Mutating an antibody Fv against an Acetobacteraceae UrcA family protein

The target was a UrcA family protein from Acetobacteraceae: MRLPAILLPALLAVAPAAHAQVDASADATVTGGSVPCSELNNRAMEATLVIRQHASVLSPGIDQDSRVQGIVTLGWLDQWAGRLRGMLDVAESIACFDDGDIETYRRALAMATRVANTAREELLRPSRAAAQQQPPRRRY

The starting heavy (HC) and light (LC) chains, each numbered sequentially, were: VH: QVQLQQSGAELSKPGASVKMSCKASGYNFQDYRMHWIKQRPGQGLEWIGYIFVPAGKTEYNQNFKDKATLTADKSSSTAYMELSSLTSEDSAVYYCARLLVLSQYWGQGTTLTVSS VL: DIQLTQSPSSLAVSAGDNVTMSCKSSQSLFDNFFGGNDLAWYQQKPGQSPKLLIYWASKRASGVPDRFTGSGSGTDFTLTISRVQVEDLAIYYCHQGEEPLTFGGGTKLEIK

The two are predicted to dock like this:
Amino acid sequence: MRLPAILLPALLAVAPAAHAQVDASADATVTGGSVPCSELNNRAMEATLVIRQHASVLSPGIDQDSRVQGIVTLGWLDQWAGRLRGMLDVAESIACFDDGDIETYRRALAMATRVANTAREELLRPSRAAAQQQPPRRRY
Amino acid sequence: QVQLQQSGAELSKPGASVKMSCKASGYNFQDYRMHWIKQRPGQGLEWIGYIFVPAGKTEYNQNFKDKATLTADKSSSTAYMELSSLTSEDSAVYYCARLLVLSQYWGQGTTLTVSS
Amino acid sequence: DIQLTQSPSSLAVSAGDNVTMSCKSSQSLFDNFFGGNDLAWYQQKPGQSPKLLIYWASKRASGVPDRFTGSGSGTDFTLTISRVQVEDLAIYYCHQGEEPLTFGGGTKLEIK
């Protein structure tokens, strides 16, 4: 997977006193001025972008000379994927996101899963060639 | 509260180097790219590059590859930019920014004046 | 590289006027992953850092008055300011987020 992840949205600090938006998946009386749906969507979008950033570090493959950094980055990727999954569970239960947003966030989780599984396999492989011969790094 | 606090104004001579800082607070520094942007007096905005603290990943605008060096110190949540071989064309305000689609946070800018 | 061309470079209007400014991109800004056009509009008042007004071409950032309207898609984008007020004196930049990140040259708005 290749990420041209150039623009990075922010979340948190911009949600003072914002009016809630009513979308097709939310009851107007539930969301009339309420923070939950628009704030939850903002946080899901942020999580998606943070996931893409950590994934971009791992997707070229893990350098055997910096395996500790690979482990740390995998940890952050897994943590943010868990956060996004939790947000989707909440959003589904309260009918917050429209179908397009849900599909975008599920696509992000699928990417995170693929990148994380590949990284785990590389980190846990028991029989590697000696450090003098590593697989060629490639861009896809 | 997200804040980006930049170091103070710099006065430098041609040929010298300068290193300026951007201290981030209110968020997890390692989760977000830190961008640097140049603005010469009366001119528009130019993207210099970014650093993403995990693995020290950097990307540079080609026009700045031989001019700017981006580093970061995770323990102090501080990003740094060093400009080398200064000329009068480097006189500008330099911003650090956490650029996000939904909202963006900009430092207050560091003014660099290069005079002979 | 994606070039952004803004027009006009400057304009002067009276308070209460409506203004429109243009940003044209050398390539489509549609982002297939997010399903939207990755074009932002910034306001920079004298002596200040840029402030985000519009993202995804048409979505207003938090706290931005509804008299600021972004529109357009693909390569052609427009910022409209209705009932311009004195505090809108600024330079307005469009911005696209694909590497290398680029900004338009700016449109300077002066209020008579």

All structures and outcomes here were computed rather than measured, and real binding may differ.

Step 1. Mutating LC glutamate 99 to arginine, in CDR-L3, seemed to diminish predicted affinity. Glu99 had no stable contact with the target, yet reversing its charge left the complex without a reliable pose. The contacts did not explain why, and the starting design remained the parent sequence.

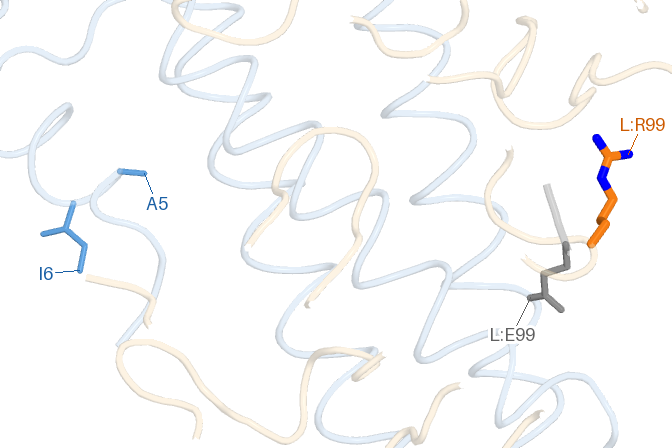
LC glutamate 99 to arginine near target Ala5 and Ile6, with the old side chain gray, the new one orange and target residues blue. Dashes in these pictures mark polar contacts in a single prediction; the description keeps to bonds found in a majority of the models.

Step 2. HC leucine 102 to serine with HC tyrosine 105 to lysine, both in CDR-H3, greatly weakened predicted binding. Leu102 had rested against target Asn42 and Met45, while Tyr105 had no consistent contact. The variant could not be placed confidently. Serine may have removed useful nonpolar surface, but the lysine could also have been responsible.

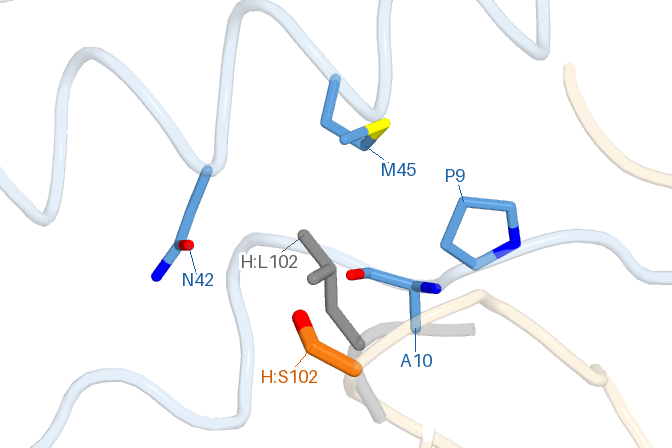
HC leucine 102 to serine, with the variant laid onto the earlier pose near target Asn42 and Met45.

Step 3. HC aspartate 31 to asparagine, in CDR-H1, gave essentially no change in predicted affinity. The amide kept the hydrogen bonds to target His54 and Trp80 and exchanged packing on Val50 for Trp76. As the pose shifted, LC Asp31 gained a salt bridge to target Arg52. The charge at HC 31 appeared dispensable, but the parent sequence was retained.

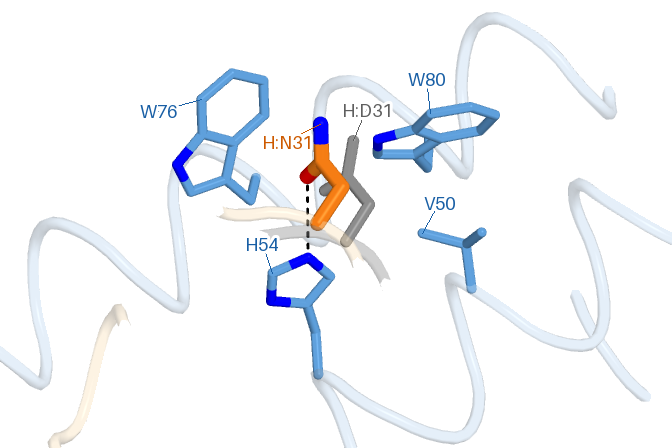
HC aspartate 31 to asparagine beside target Val50, His54, Trp76 and Trp80.

Step 4. Under HC serine 103 to aspartate, in CDR-H3, modelled affinity moved downward. The serine had no lasting target contact, and the variant's pose was uncertain. Repulsion from nearby target Glu46 was one possible cause, though no contact established it.

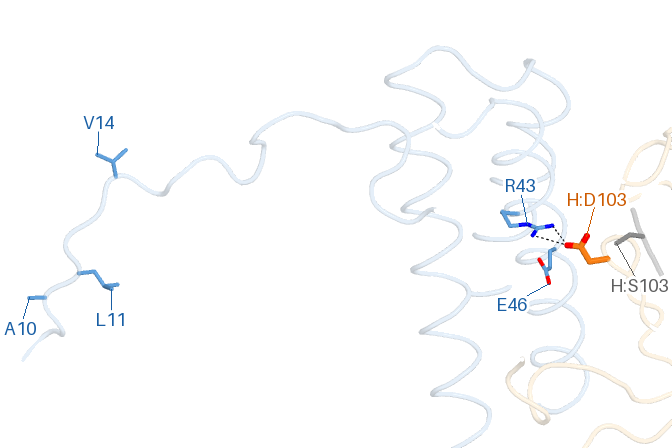
HC serine 103 to aspartate near target Arg43 and Glu46.

Step 5. Upon mutating HC valine 101 to phenylalanine, the complex was predicted to form less readily. This CDR-H3 valine had not engaged the target consistently, and no dependable pose emerged with phenylalanine. The ring may have been too bulky for the loop.

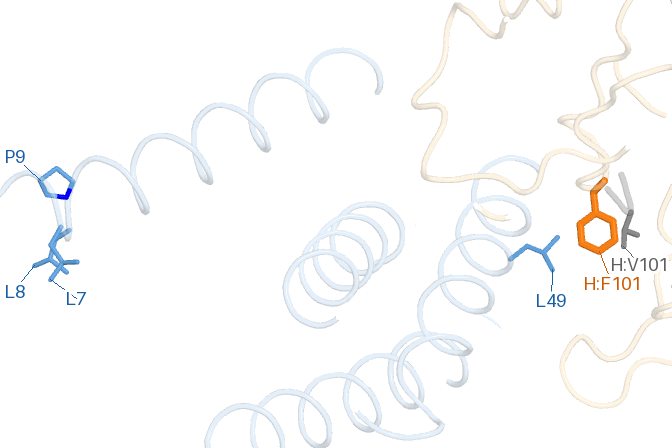
HC valine 101 to phenylalanine near target Leu7, Leu8, Pro9 and Leu49.

Step 6. The HC leucine 100 to alanine variant was a far worse predicted binder than the parent sequence. Leu100 also lacked a stable target contact, yet trimming it left the pose unresolved. It may have supported the shape of CDR-H3, a role that target contacts would not reveal.

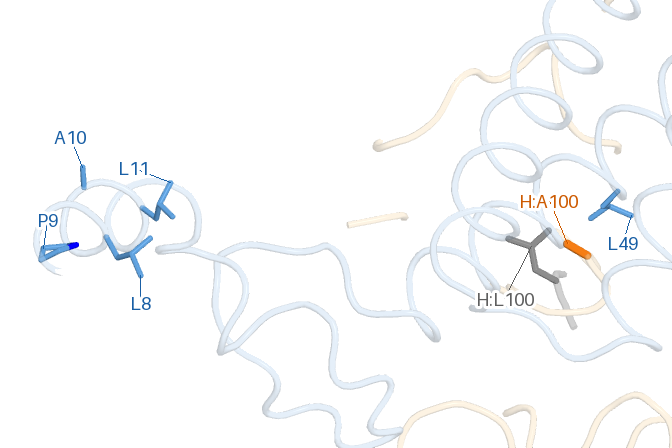
HC leucine 100 to alanine near target Leu8, Pro9, Ala10, Leu11 and Leu49.

Step 7. LC serine 62 to tyrosine, in CDR-L2, seemed to leave predicted affinity intact. Serine had only grazed target Val14, Pro16 and Ala18, and tyrosine found no regular partner. In the shifted pose, HC Ser103 gained a hydrogen bond to target Glu46, while LC Phe33 and Phe34 lost target Arg52 and Met45, respectively. The mutation was not kept.

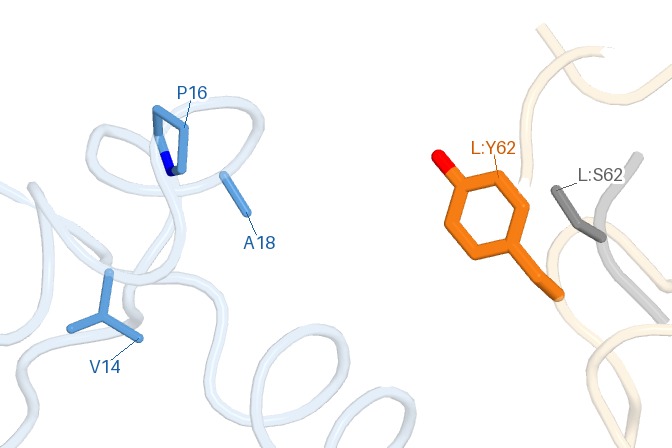
LC serine 62 to tyrosine near target Val14, Pro16 and Ala18.

Step 8. HC glycine 56 to leucine, in CDR-H2, with HC leucine 102 to isoleucine improved predicted binding. Leu56 brushed target Gln69, where glycine had made no steady contact, and Ile102 kept Asn42 and Met45 while adding Glu46. The pose moved: HC Ala55 met target Gln69, LC Phe33 reached Met111 and LC Asp31 paired with Arg52, although HC Asp31 lost its hydrogen bonds. Broader packing plausibly helped, but neither mutation could be credited alone. Both entered the parent sequence.

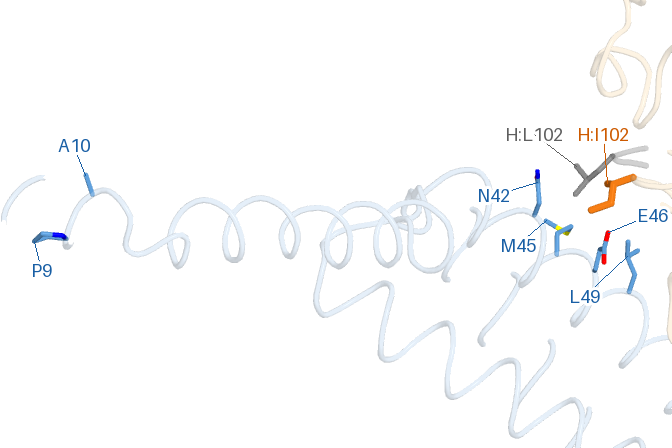
HC leucine 102 to isoleucine beside target Asn42, Met45, Glu46 and Leu49.

Step 9. HC arginine 33 to glutamine, in CDR-H1, brought a loss in computed affinity. Arginine had lain against target Gln53. Glutamine kept that contact and added a hydrogen bond to it, in a shifted pose, so the contacts did not account for the loss. Arginine's length or charge may have mattered.

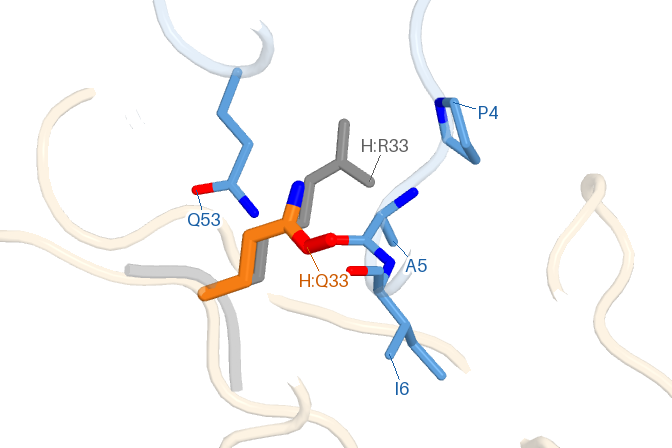
HC arginine 33 to glutamine near target Gln53, with the old binder laid onto the new pose.

Step 10. Under LC phenylalanine 33 to proline with LC alanine 40 to serine, both in CDR-L1, predicted affinity fell. Phe33 had packed against target Thr48, Arg52, Arg107, Ala108 and Met111, with a backbone hydrogen bond to Arg107. Proline only skimmed this surface, and LC Phe34 lost target Arg52. Neither residue at LC 40 held a target contact, so losing the ring was the likelier cause, though it was not isolated.

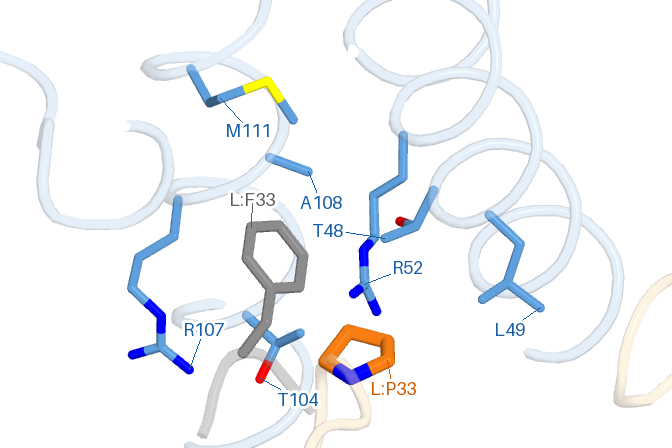
LC phenylalanine 33 to proline among target Thr48, Arg52, Arg107, Ala108 and Met111.

Step 11. Upon mutating HC proline 54 to alanine, in CDR-H2, the modelled complex formed far more readily. Both residues packed against target Trp76, and the differences lay nearby. HC Phe52 traded target Val57 for Gln53, and HC Leu56 gained packing on Val68 and a backbone hydrogen bond to Gln69, which HC Ala55 no longer packed against. Removing proline's backbone constraint probably let the loop settle better. Ala54 joined the parent sequence.

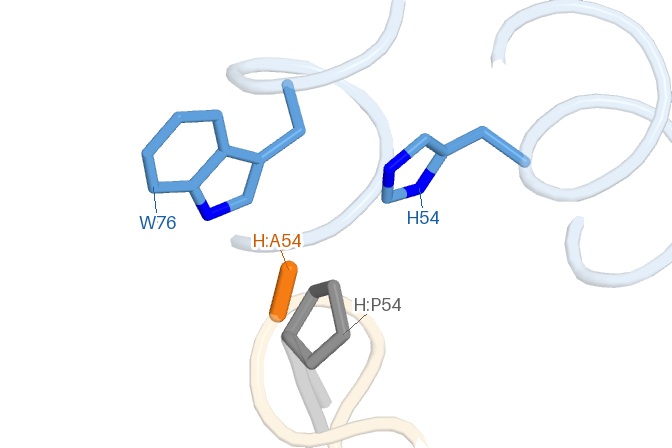
HC proline 54 to alanine beside target His54 and Trp76.

Step 12. The LC phenylalanine 34 to tyrosine variant was a much worse predicted binder than the parent sequence. This CDR-L1 ring had sat among target Met45, Thr48, Leu49, Arg52 and Thr104, and tyrosine retained only Met45. The pose shifted, breaking the HC Asp31 salt bridge to target Arg83 and the HC Leu56 hydrogen bond. The largely nonpolar pocket apparently could not accommodate a hydroxyl.

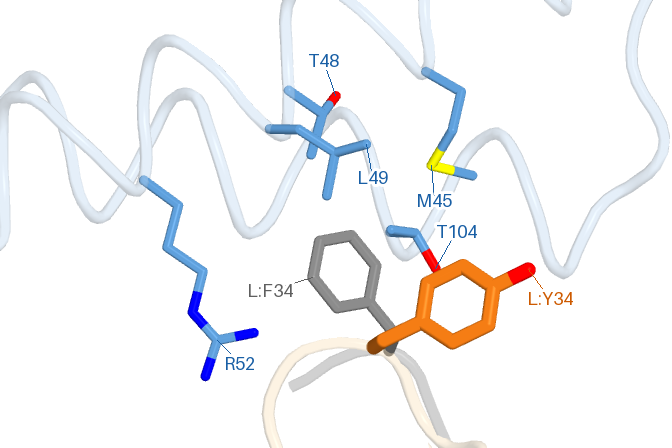
LC phenylalanine 34 to tyrosine among target Met45, Thr48, Leu49, Arg52 and Thr104.

Step 13. HC phenylalanine 52 to leucine, in CDR-H2, seemed to diminish predicted affinity sharply. The ring had covered target Gln53 and His54, whereas leucine scarcely reached His54. HC Ala54 gained a backbone hydrogen bond to target Trp76, but HC Leu56 lost Val68 and LC Trp56 lost Met45. This site evidently needed a broad, flat side chain as well as hydrophobicity.

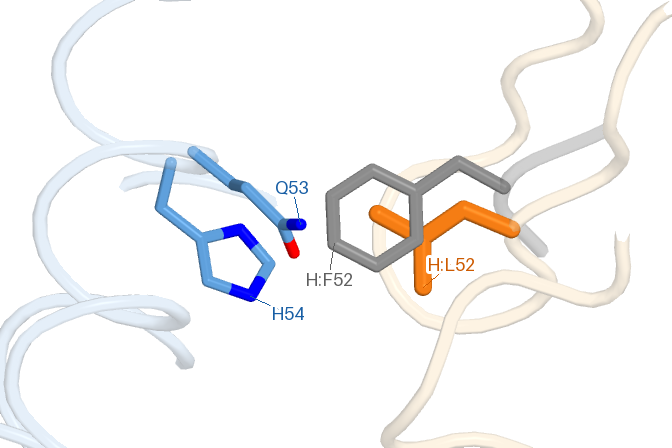
HC phenylalanine 52 to leucine beside target Gln53 and His54.

Step 14. HC tyrosine 32 to methionine, in CDR-H1, with LC phenylalanine 33 to tyrosine greatly weakened modelled binding. Met32 kept target Val50 but lost Trp80. LC Tyr33 gave up both contacts with target Arg107, instead meeting Arg52 and hydrogen bonding to the Thr48 backbone, while LC Phe34 lost Met45. Both CDRs were disturbed, so either mutation could have caused the loss.

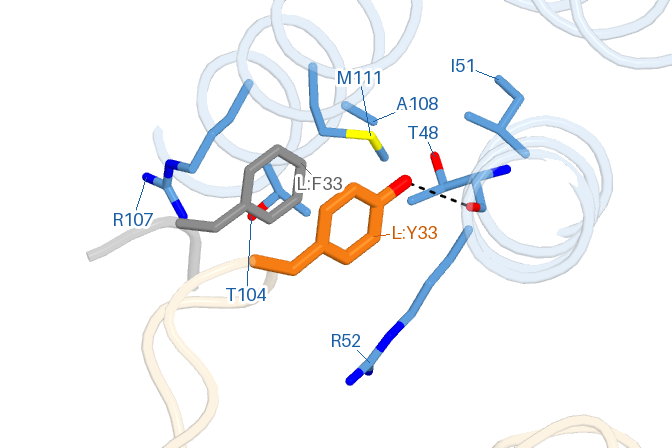
LC phenylalanine 33 to tyrosine among target Thr48, Arg52, Arg107, Ala108 and Met111.

Step 15. HC alanine 54 to valine with HC lysine 57 to arginine, both in CDR-H2, gave a loss in predicted affinity. Alanine's packing on target Trp76 gave way to several glancing contacts, while position 57 touched the target only lightly with either residue. HC Asp31 exchanged target Arg83 for His54 and Trp76, and HC Ala55 and Leu56 lost contacts with Gln69 and Val68. Valine, like proline, may have been too restrictive here, although the arginine could have contributed.

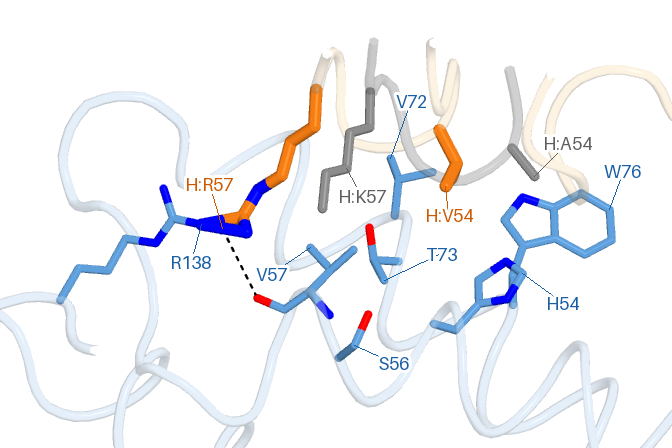
HC alanine 54 to valine and HC lysine 57 to arginine near target His54, Ser56, Val57, Val72, Thr73 and Trp76.

Step 16. Under HC aspartate 31 to valine, predicted affinity moved upward. Valine surrendered the salt bridge to target Arg83 but packed against Trp76 as well as Trp80. HC Asn28 and Gln30 gained contacts with target Trp76, and HC Tyr32 replaced HC Ser103 in hydrogen bonding to Glu46, although HC Leu56 lost Val68 and its hydrogen bond. Since asparagine had been neutral in an earlier parent, nonpolar contact with the tryptophans probably mattered more than removing the charge. Val31 was kept.

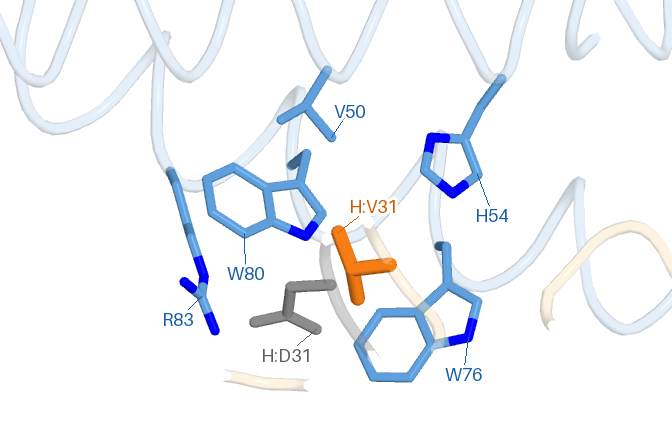
HC aspartate 31 to valine beside target Val50, His54, Trp76, Trp80 and Arg83.

The best design carried HC Val31, Ala54, Leu56 and Ile102, had a confidently modelled interface and was predicted to bind far better than the start: VH: QVQLQQSGAELSKPGASVKMSCKASGYNFQVYRMHWIKQRPGQGLEWIGYIFVAALKTEYNQNFKDKATLTADKSSSTAYMELSSLTSEDSAVYYCARLLVISQYWGQGTTLTVSS VL: DIQLTQSPSSLAVSAGDNVTMSCKSSQSLFDNFFGGNDLAWYQQKPGQSPKLLIYWASKRASGVPDRFTGSGSGTDFTLTISRVQVEDLAIYYCHQGEEPLTFGGGTKLEIK

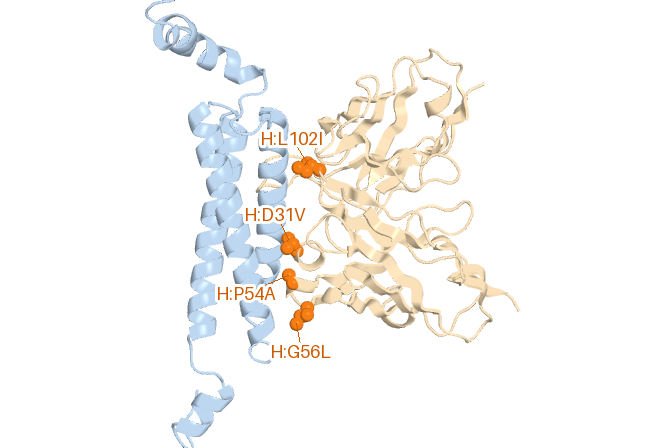
The final complex, with the target pale blue, the binder pale orange and side chains that differ from the start as orange spheres.

Against this helical site, the predictions favored aromatic rings at HC Phe52, over target Gln53, His54 and Val57, and at LC Phe34, in the pocket around target Met45 and Leu49. They also supported retaining LC Phe33 against target Arg107, Ala108 and Met111, and HC Tyr32 against Glu46 and Val50, though these were changed only in paired mutations. Target Trp76 and Trp80 suited a compact hydrophobic residue at HC 31, with alanine at HC 54 beside Trp76. Aliphatic side chains were favored at HC 100 to 102, which finally covered target Asn42, Met45, Glu46 and Leu49, and HC Leu56 lay against Gln69. HC Arg33 was preferred at target Gln53, and salt bridges joined HC Arg98 to target Glu46 and LC Asp31 to target Arg52, though neither bridge was tested directly.

The predictions argued against a hydroxyl on LC Phe34, leucine at HC 52, proline at HC 54, shrinking HC Leu100, enlarging HC Val101, an acid at HC 103 and charge reversal at LC 99.